# Substitutions in a minibinder against a Fulvitalea axinellae AraC/XylS-type protein

Target, an HTH araC/xylS-type domain-containing protein: MIMRYRIQKYDDFNASGGAEVSNISYEKSRGRLCQYAKTDSSCFFLPENYSTQVVKGEKYMLIGNTEFRLRKGDSLRIPKHTVVFTHIPDQTEGFISLNTPYPAKGDSSSCPARMLDTLITHLFEPLTIPELAEKTFMSTATFKRHFSRNFGIAPKTWIRQTRLRATYFYLRTQQYPVSEVAFRAGFDNLPHFSHSFKQQFHLSPSDLSHID

Starting minibinder, 65 residues: MLVKLKYDKEKKELIVKLGDKEFIVKGKSKSEFLEELLKKLEENGANDPNSIEFEDVLDELEKID

A model of the two together, with the target as the first chain:
């Protein structure tokens, strides 16, 4: 089993970057429809704040350690550089959402985006922290300092937490045996996985109600 | 394909511009407005949701309860 999430970006909501000091309207955010005919599981973040609203069907989102179920008419605003896990269940009518970036208040560096992209892309690879730092063109010391400053925890801790988040919807849908999911998330035994999962989500893997 | 939206709060109608075409969408809730909008867009030749972009969508949808 290979646990992979598709990385998504929502393009075209780039601020028109004509940087005249004189009142260039950072215009009107442009919404886009996203359509899925079949079940899908994704892990992504966007470089801009965005709103997602379900037009047809339903989806589930895990943001941090909190699950959100979004049905027709529901919406959620998600800050930029927020890693989310989504699951779109198999549903007869298909799924459509309207996704709309909105202007960021205050600037943020692109540094978190570069680190996040590298970490998500290599989430399940057995890379060391120095190897991850190299992929971001940073020394290990610089990488750790920037990471802790931006995310408040050490990179190794973030990876462990995010691997556990990646298992959430596979367990919730019963797509794979719990032992196989635990192994692919980097745990060498099921009790250790179950303990870590319970510490993070405040319920055991077997206590998740099933969808699909 | 660019779609411009404007909500008329007094009439509770969503005015939709698609190229040279303009049409009215009615609804009782934000969800109903969006459902009818998609239907009207399809009727007016916008059959691929992934090809559609909406201008002013966030600001105008926030005016609908």
């Amino acid at each position: 089993m290979i646990m992979r999430y598709r990385i998504q970006k929502y393009d075209d909501f780039n601020a028109s970057g004509g940087a005249e000091v004189s009142n260039i309207s950072y215009e009107k955010s442009r919404g886009r429809l996203c359509q899925y005919a079949k079940t899908d599981s994704s892990c992504f973040f966007l470089p801009e704040n965005y709103s997602t609203q379900v037009v047809k069907g339903e989806k589930y989102m895990l943001i941090g350690n909190t699950e959100f179920r979004l049905r027709k008419g529901d919406s959620l605003r998600i800050p930029k550089h927020t890693v989310v896990f989504t699951h779109i269940p198999d549903q007869t009518e298909g799924f459509i959402s309207l996704n709309t970036p909105y202007p960021a208040k205050g600037d943020s560096s692109s540094c978190p985006a570069r680190m996040l992209d590298t970490l998500i892309t290599h989430l399940f690879e057995p890379l060391t922290i120095p190897e991850l730092a190299e992929k971001t063109f940073m020394s290990t010391a610089t990488f750790k300092r920037h990471f802790s400053r931006n995310f408040g925890i050490a990179p190794k801790t973030w990876i462990r937490q995010t691997r556990l988040r990646a298992t959430y919807f596979y367990l919730r849908t019963q797509q794979y045996p719990v032992s196989e999911v635990a192994f692919r998330a980097g745990f060498d035994n099921l009790p250790h996985f179950s303990h870590s999962f319970k510490q993070q989500f405040h319920l055991s893997p077997s206590d998740l109600s099933h969808i699909d | 394909m660019l779609v411009k939206l404007k909500y008329d709060k007094e009439k509770k109608e969503l005015i939709v511009k698609l190229g040279d075409k303009e049409f009215i969408v009615k609804g009782k809730s934000k969800s109903e407005f969006l459902e009818e909008l998609l239907k009207k867009l399809e009727e007016n030749g916008a059959n691929d949701p992934n090809s559609i972009e909406f201008e002013d969508v966030l600001d105008e949808l926030e005016k609908i309860d």

The site lay mostly on target strands, where the nonpolar Leu33, Val55, Ile96 and Leu98 sat among polar and basic residues. All structures and binding outcomes were computed, and none was measured. The starting design, which had no reliably modelled pose, was the first baseline, meaning the best design so far.

## L58D

Leu58, in the binder's second helix, had no assignable contacts. Predicted affinity after L58D was essentially unchanged. Adding a carboxylate left the placement uncertain, and the baseline stood.

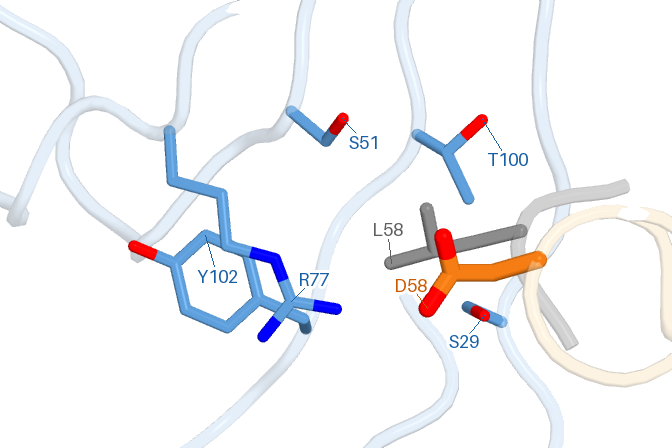
L58D near target Ser51, Arg77 and Tyr102, with the old side chain gray, the new one orange and target residues blue. In every panel, a dashed line is a polar contact in that particular model; the text counts only contacts that most of the models share.

## L38F

Leu38, in the binder's first helix, likewise had no known partner. Relative to the baseline, L38F weakened the predicted association. The larger aromatic side chain brought no dependable pose, so contacts could not explain the loss.

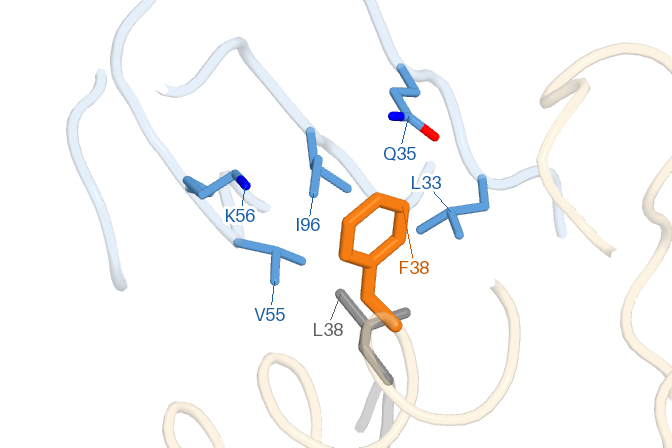
L38F near target Leu33, Val55 and Ile96.

## L38V and L58Y

These same leucines, still without defined contacts, were replaced together. The predicted result was a large gain, and the variant became the baseline. Val38 packed on target Leu33, while Tyr58 lay against target Ser51 and Tyr102 and hydrogen-bonded to Arg77. Tyrosine's ring and hydroxyl plausibly suited this mixed surface, though neither substitution could be credited alone.

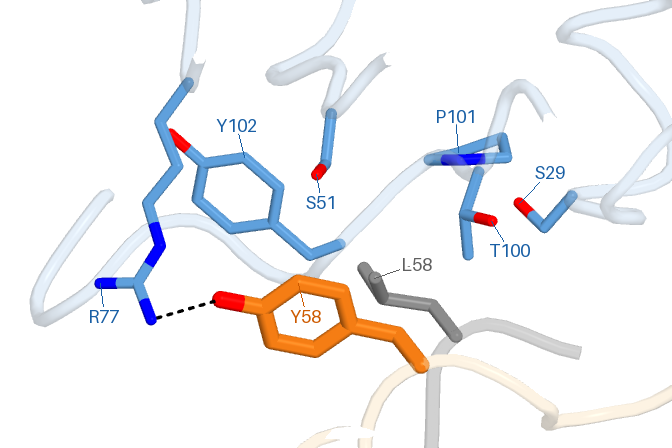
L58Y near target Ser51, Arg77, Thr100 and Tyr102.

## K30R and V38A

In the binder's first helix, Lys30 rested on target Gln53 and Val38 on target Leu33. With K30R and V38A, predicted binding got much worse. The pose became uncertain. Alanine may have been too short to reach the leucine, but the bulkier arginine could also have contributed.

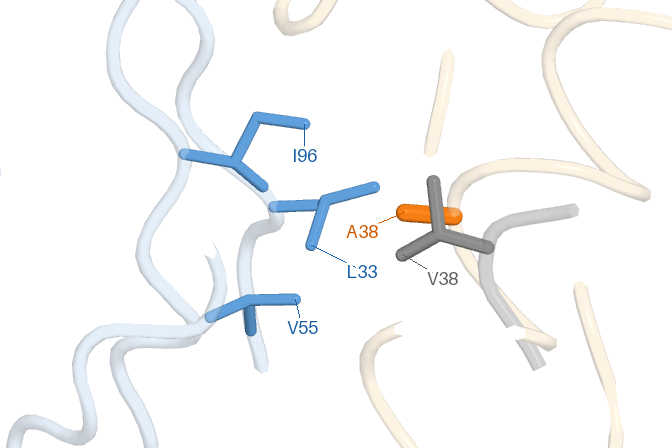
V38A near target Leu33, Val55 and Ile96.

## E35K and L41F

Along that helix, binder Glu35 formed a salt bridge with target Lys72, and Leu41 grazed target Leu33. Predicted affinity after E35K and L41F was far lower, with no reliable pose. Putting a positive charge opposite Lys72 was a plausible cause, although this pair could not separate the effects.

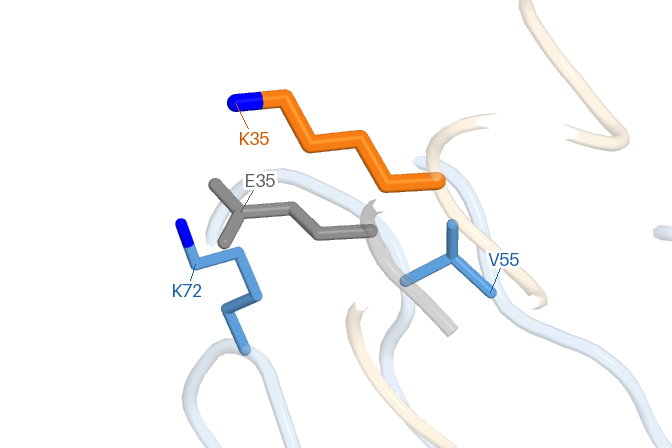
E35K near target Val55 and Lys72.

## E55R

Glu55, in the binder's fourth strand, had no persistent target contact. E55R greatly weakened the modelled association, and the binder could no longer be placed with confidence. No lost contact of Glu55 explained this, though the site's arginines may have disfavored added positive charge.

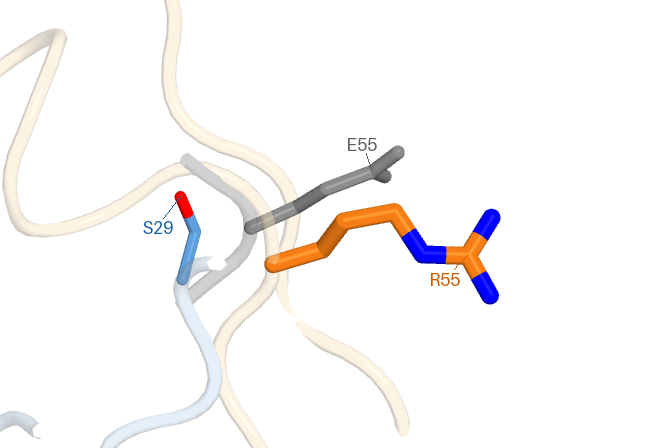
E55R near target Ser29.

## L34D and E35Y

Binder Leu34, in the first helix, packed against target Gln53, Val55 and Leu98, while its neighbor Glu35 paired with target Lys72. The prediction for L34D with E35Y was a large loss. No dependable pose remained. Placing a charge against nonpolar residues and removing the salt bridge could each have been costly.

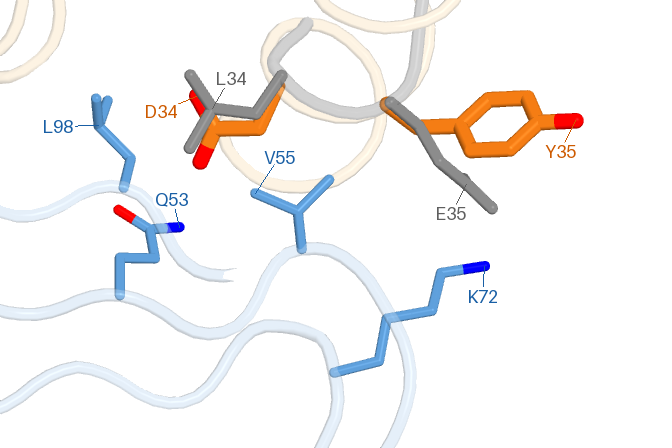
L34D and E35Y laid onto the earlier design's pose, near target Gln53, Val55, Lys72 and Leu98.

## L41F

Binder Leu41, at the fringe of target Leu33, was now replaced alone. Predicted binding got worse. Phe41 packed on Leu33, but binder Val38 lost that contact, suggesting that the ring displaced a useful neighbor. The drop was smaller than with E35K included, implying that the charge reversal had carried its own cost.

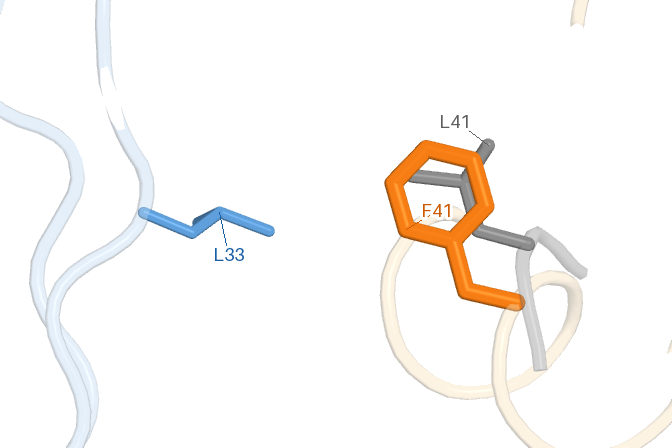
L41F near target Leu33.

## E60I

Glu60, in the binder's second helix, made no lasting contact with the target. Computed affinity after E60I was higher, and the substitution joined the baseline. Ile60 made no steady contact either, and binder Phe54 stopped packing on target Gly31. The contacts did not explain the gain.

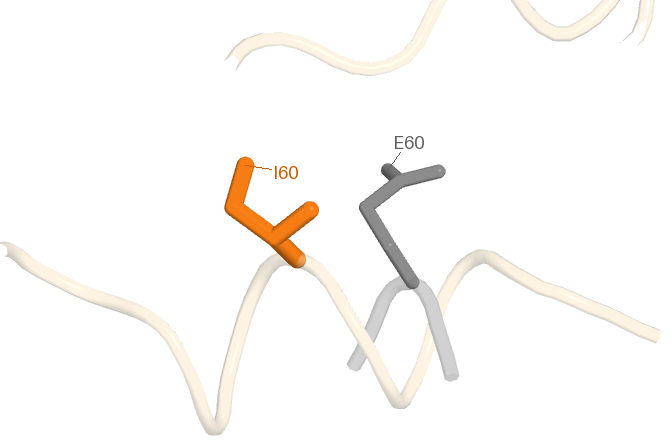
E60I, with no target residue close enough to be drawn.

## K30N and E53Q

Binder Lys30 leaned on target Gln53. Binder Glu53, in the fourth strand, formed salt bridges with target Arg30 and Arg32 and packed on the latter. Together, K30N and E53Q weakened the predicted association. Asn30 hydrogen-bonded to target Gln53, while the binder's new glutamine kept only the packing on Arg32. The lost charge pairing may have outweighed the new bond.

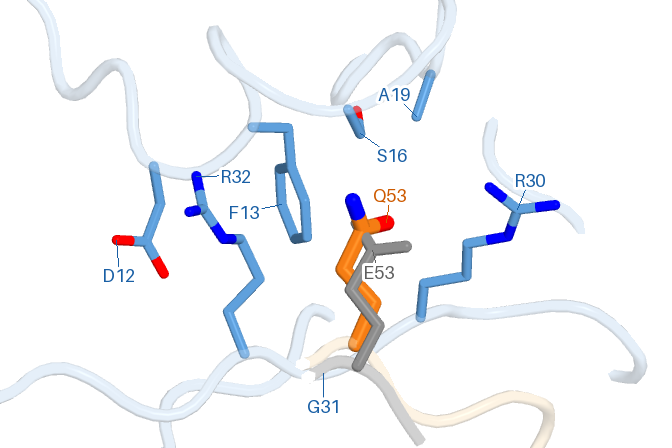
E53Q near target Arg30, Gly31 and Arg32.

## E53K

Binder Glu53, the partner of those arginines, was next changed alone. The computed outcome of E53K was a loss. Lysine still packed on target Arg32 but brought a like charge close to it. Since both the neutral and the positive replacement appeared in poorer variants, this position probably favored an acid.

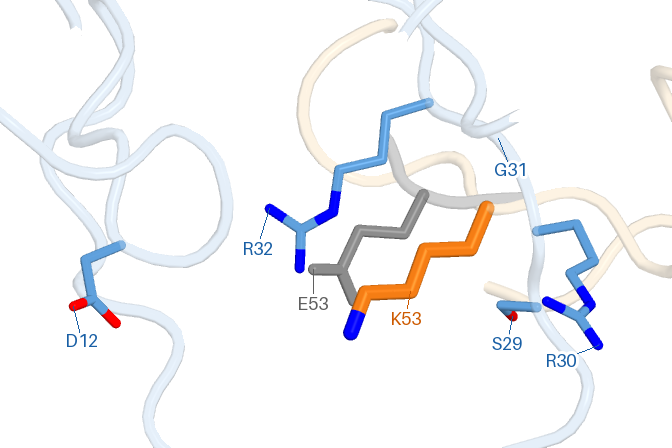
E53K near target Asp12, Arg30 and Arg32.

## L41M and N50D

Binder Leu41 only brushed target Leu33, whereas Asn50, in a binder loop, packed on target Gln35 and hydrogen-bonded to its backbone. With L41M and N50D, modelled binding got much worse. Met41 had no steady contact, and Asp50 made a backbone hydrogen bond to target Arg32 instead. Aspartate lacks asparagine's side-chain donor, which may have freed the loop from Gln35, though methionine's share was unresolved.

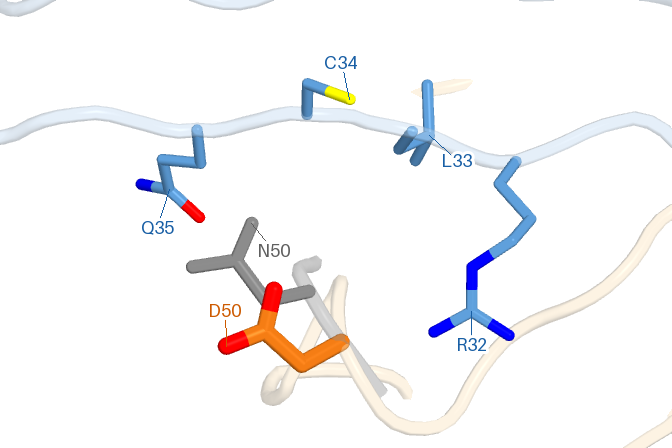
N50D near target Arg32, Leu33 and Gln35.

## L34N

Binder Leu34 sat against target Gln53, Val55 and Leu98. Predicted affinity after L34N was far lower. Asn34 hydrogen-bonded to Gln53 but gave up the packing, and binder Lys30 also lost its contact with Gln53. A polar bond was apparently a poor exchange for covering the nonpolar patch.

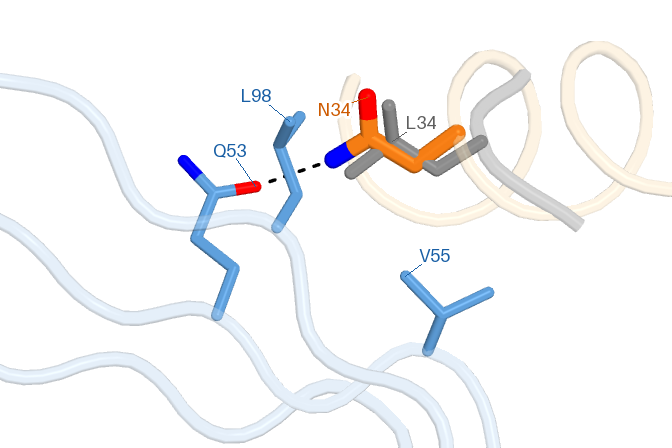
L34N near target Gln53, Val55 and Leu98.

## L34Q and E53I

This variant replaced binder Leu34, on the Val55 and Leu98 patch of the target, and binder Glu53, at the target's arginines. The pair sharply weakened the predicted association and left no trustworthy pose. Losing both hydrophobic packing and charge pairing probably contributed, consistent with the single substitutions at these positions.

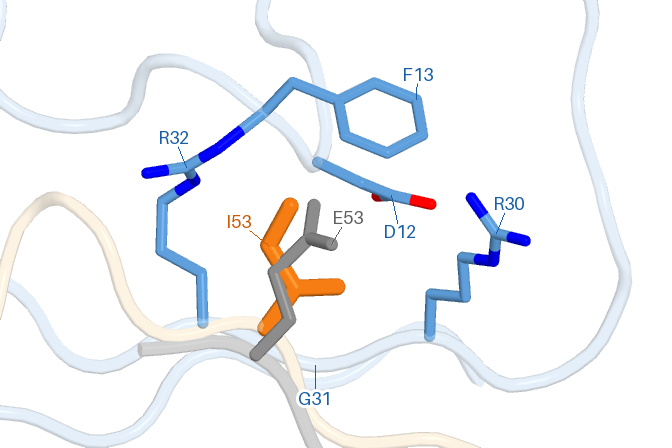
E53I near target Phe13, Arg30 and Arg32.

## P49L

Pro49, in the binder loop before the fourth strand, touched target Leu33 and Gln35. The prediction for P49L was a gain, and it was carried into the baseline. Leu49 kept only the Gln35 contact, but binder Ile52 gained a backbone-to-backbone hydrogen bond with target Leu33. Removing proline's constraint may have let the strands pair more closely.

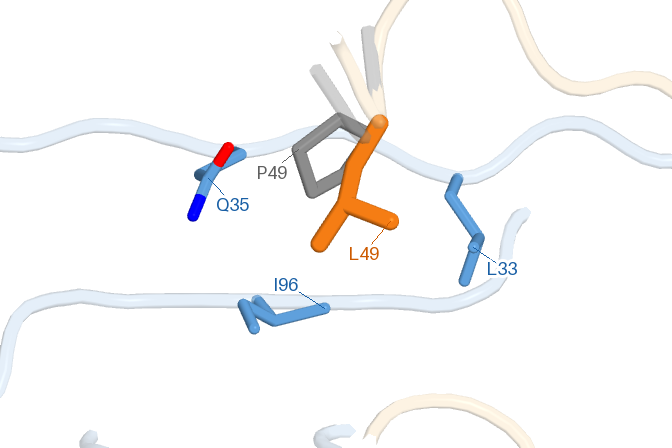
P49L near target Leu33, Gln35 and Ile96.

## N50I

Binder Asn50 held target Gln35 through packing and a hydrogen bond to its backbone. With N50I, predicted binding got much worse. Ile50 merely skimmed target Leu33, and binder Ile52 lost both its backbone bond and its packing there. New packing of binder Leu49 on Leu33 and Phe54 on target Gly31 did not compensate. The amide had probably helped align the strand.

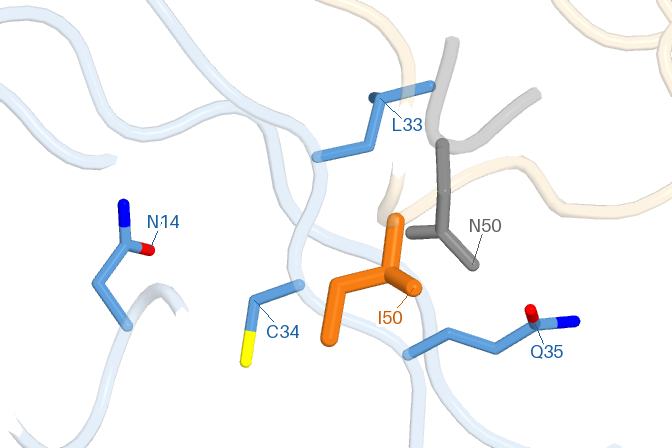
N50I near target Leu33, Cys34 and Gln35.

## N50Q and F54L

Binder Asn50 engaged target Gln35, while Phe54, in the fourth strand, packed on target Leu33 and Leu98 and bonded backbone to backbone with Gly31. Modelled affinity after N50Q and F54L was lower. Gln50 kept the Gln35 interactions and added packing on target Cys34, whereas Leu54 retained only the backbone bond. Binder Leu49 shifted from Gln35 to Leu33, and Ile52 lost its hold on Leu33. Either the longer amide or the missing ring could have been responsible.

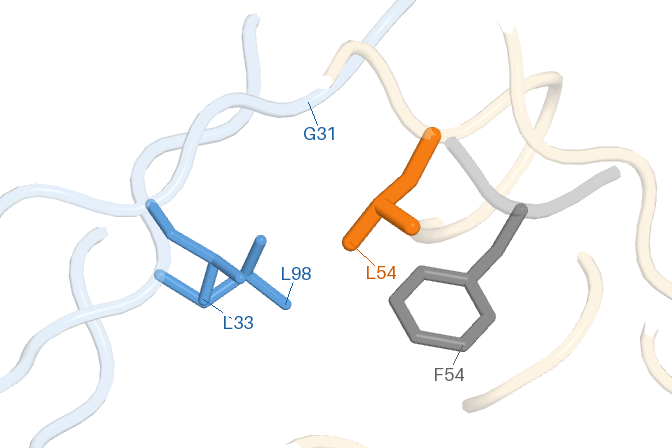
F54L near target Gly31, Leu33 and Leu98.

## V38I and L49D

In this baseline, binder Val38 packed on target Leu33 and Ile96, and binder Leu49 on target Gln35. V38I with L49D greatly weakened the predicted association, leaving the pose unresolved. Extra bulk at position 38 or a charge near the nonpolar patch might have been at fault.

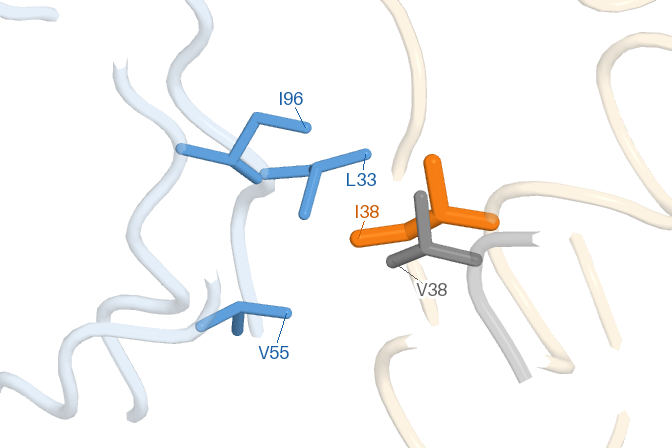
V38I near target Leu33, Val55 and Ile96.

## The best design and what the target favored

The best design carried L38V, P49L, L58Y and E60I. It had a confidently modelled interface and was predicted to bind far better than the start.

Its sequence: MLVKLKYDKEKKELIVKLGDKEFIVKGKSKSEFLEELVKKLEENGANDLNSIEFEDVYDILEKID

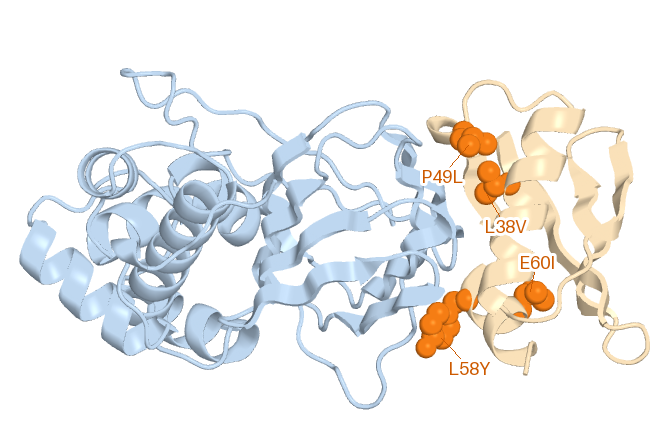
The whole final complex, with the target pale blue, the binder pale orange and side chains that differ from the start as orange spheres.

The predictions favored a binder strand running along the target's own, with backbone bonds from binder Ile52, Phe54 and Asp56 to target Leu33, Gly31 and Ser29, respectively. The preceding loop did best with Leu49 in place of proline and a short amide, Asn50, reaching the Gln35 backbone.

Nonpolar binder side chains covered target Leu33, Val55, Ile96 and Leu98. Leucine at position 34 had the clearest support, with compact Val38 and aromatic Phe54 alongside. Binder Tyr58 supplied a ring against target Tyr102 and a hydrogen bond to Arg77, though the preferences at 38, 54 and 58 rested largely on paired substitutions. Acids suited binder positions 35 and 53, facing target Lys72 and Arg30. Ile60 was favored without an evident contact.

The predictions argued against polar residues at binder position 34, phenylalanine at 38 or 41, replacing Asn50, and positive charge at 35, 53 or 55.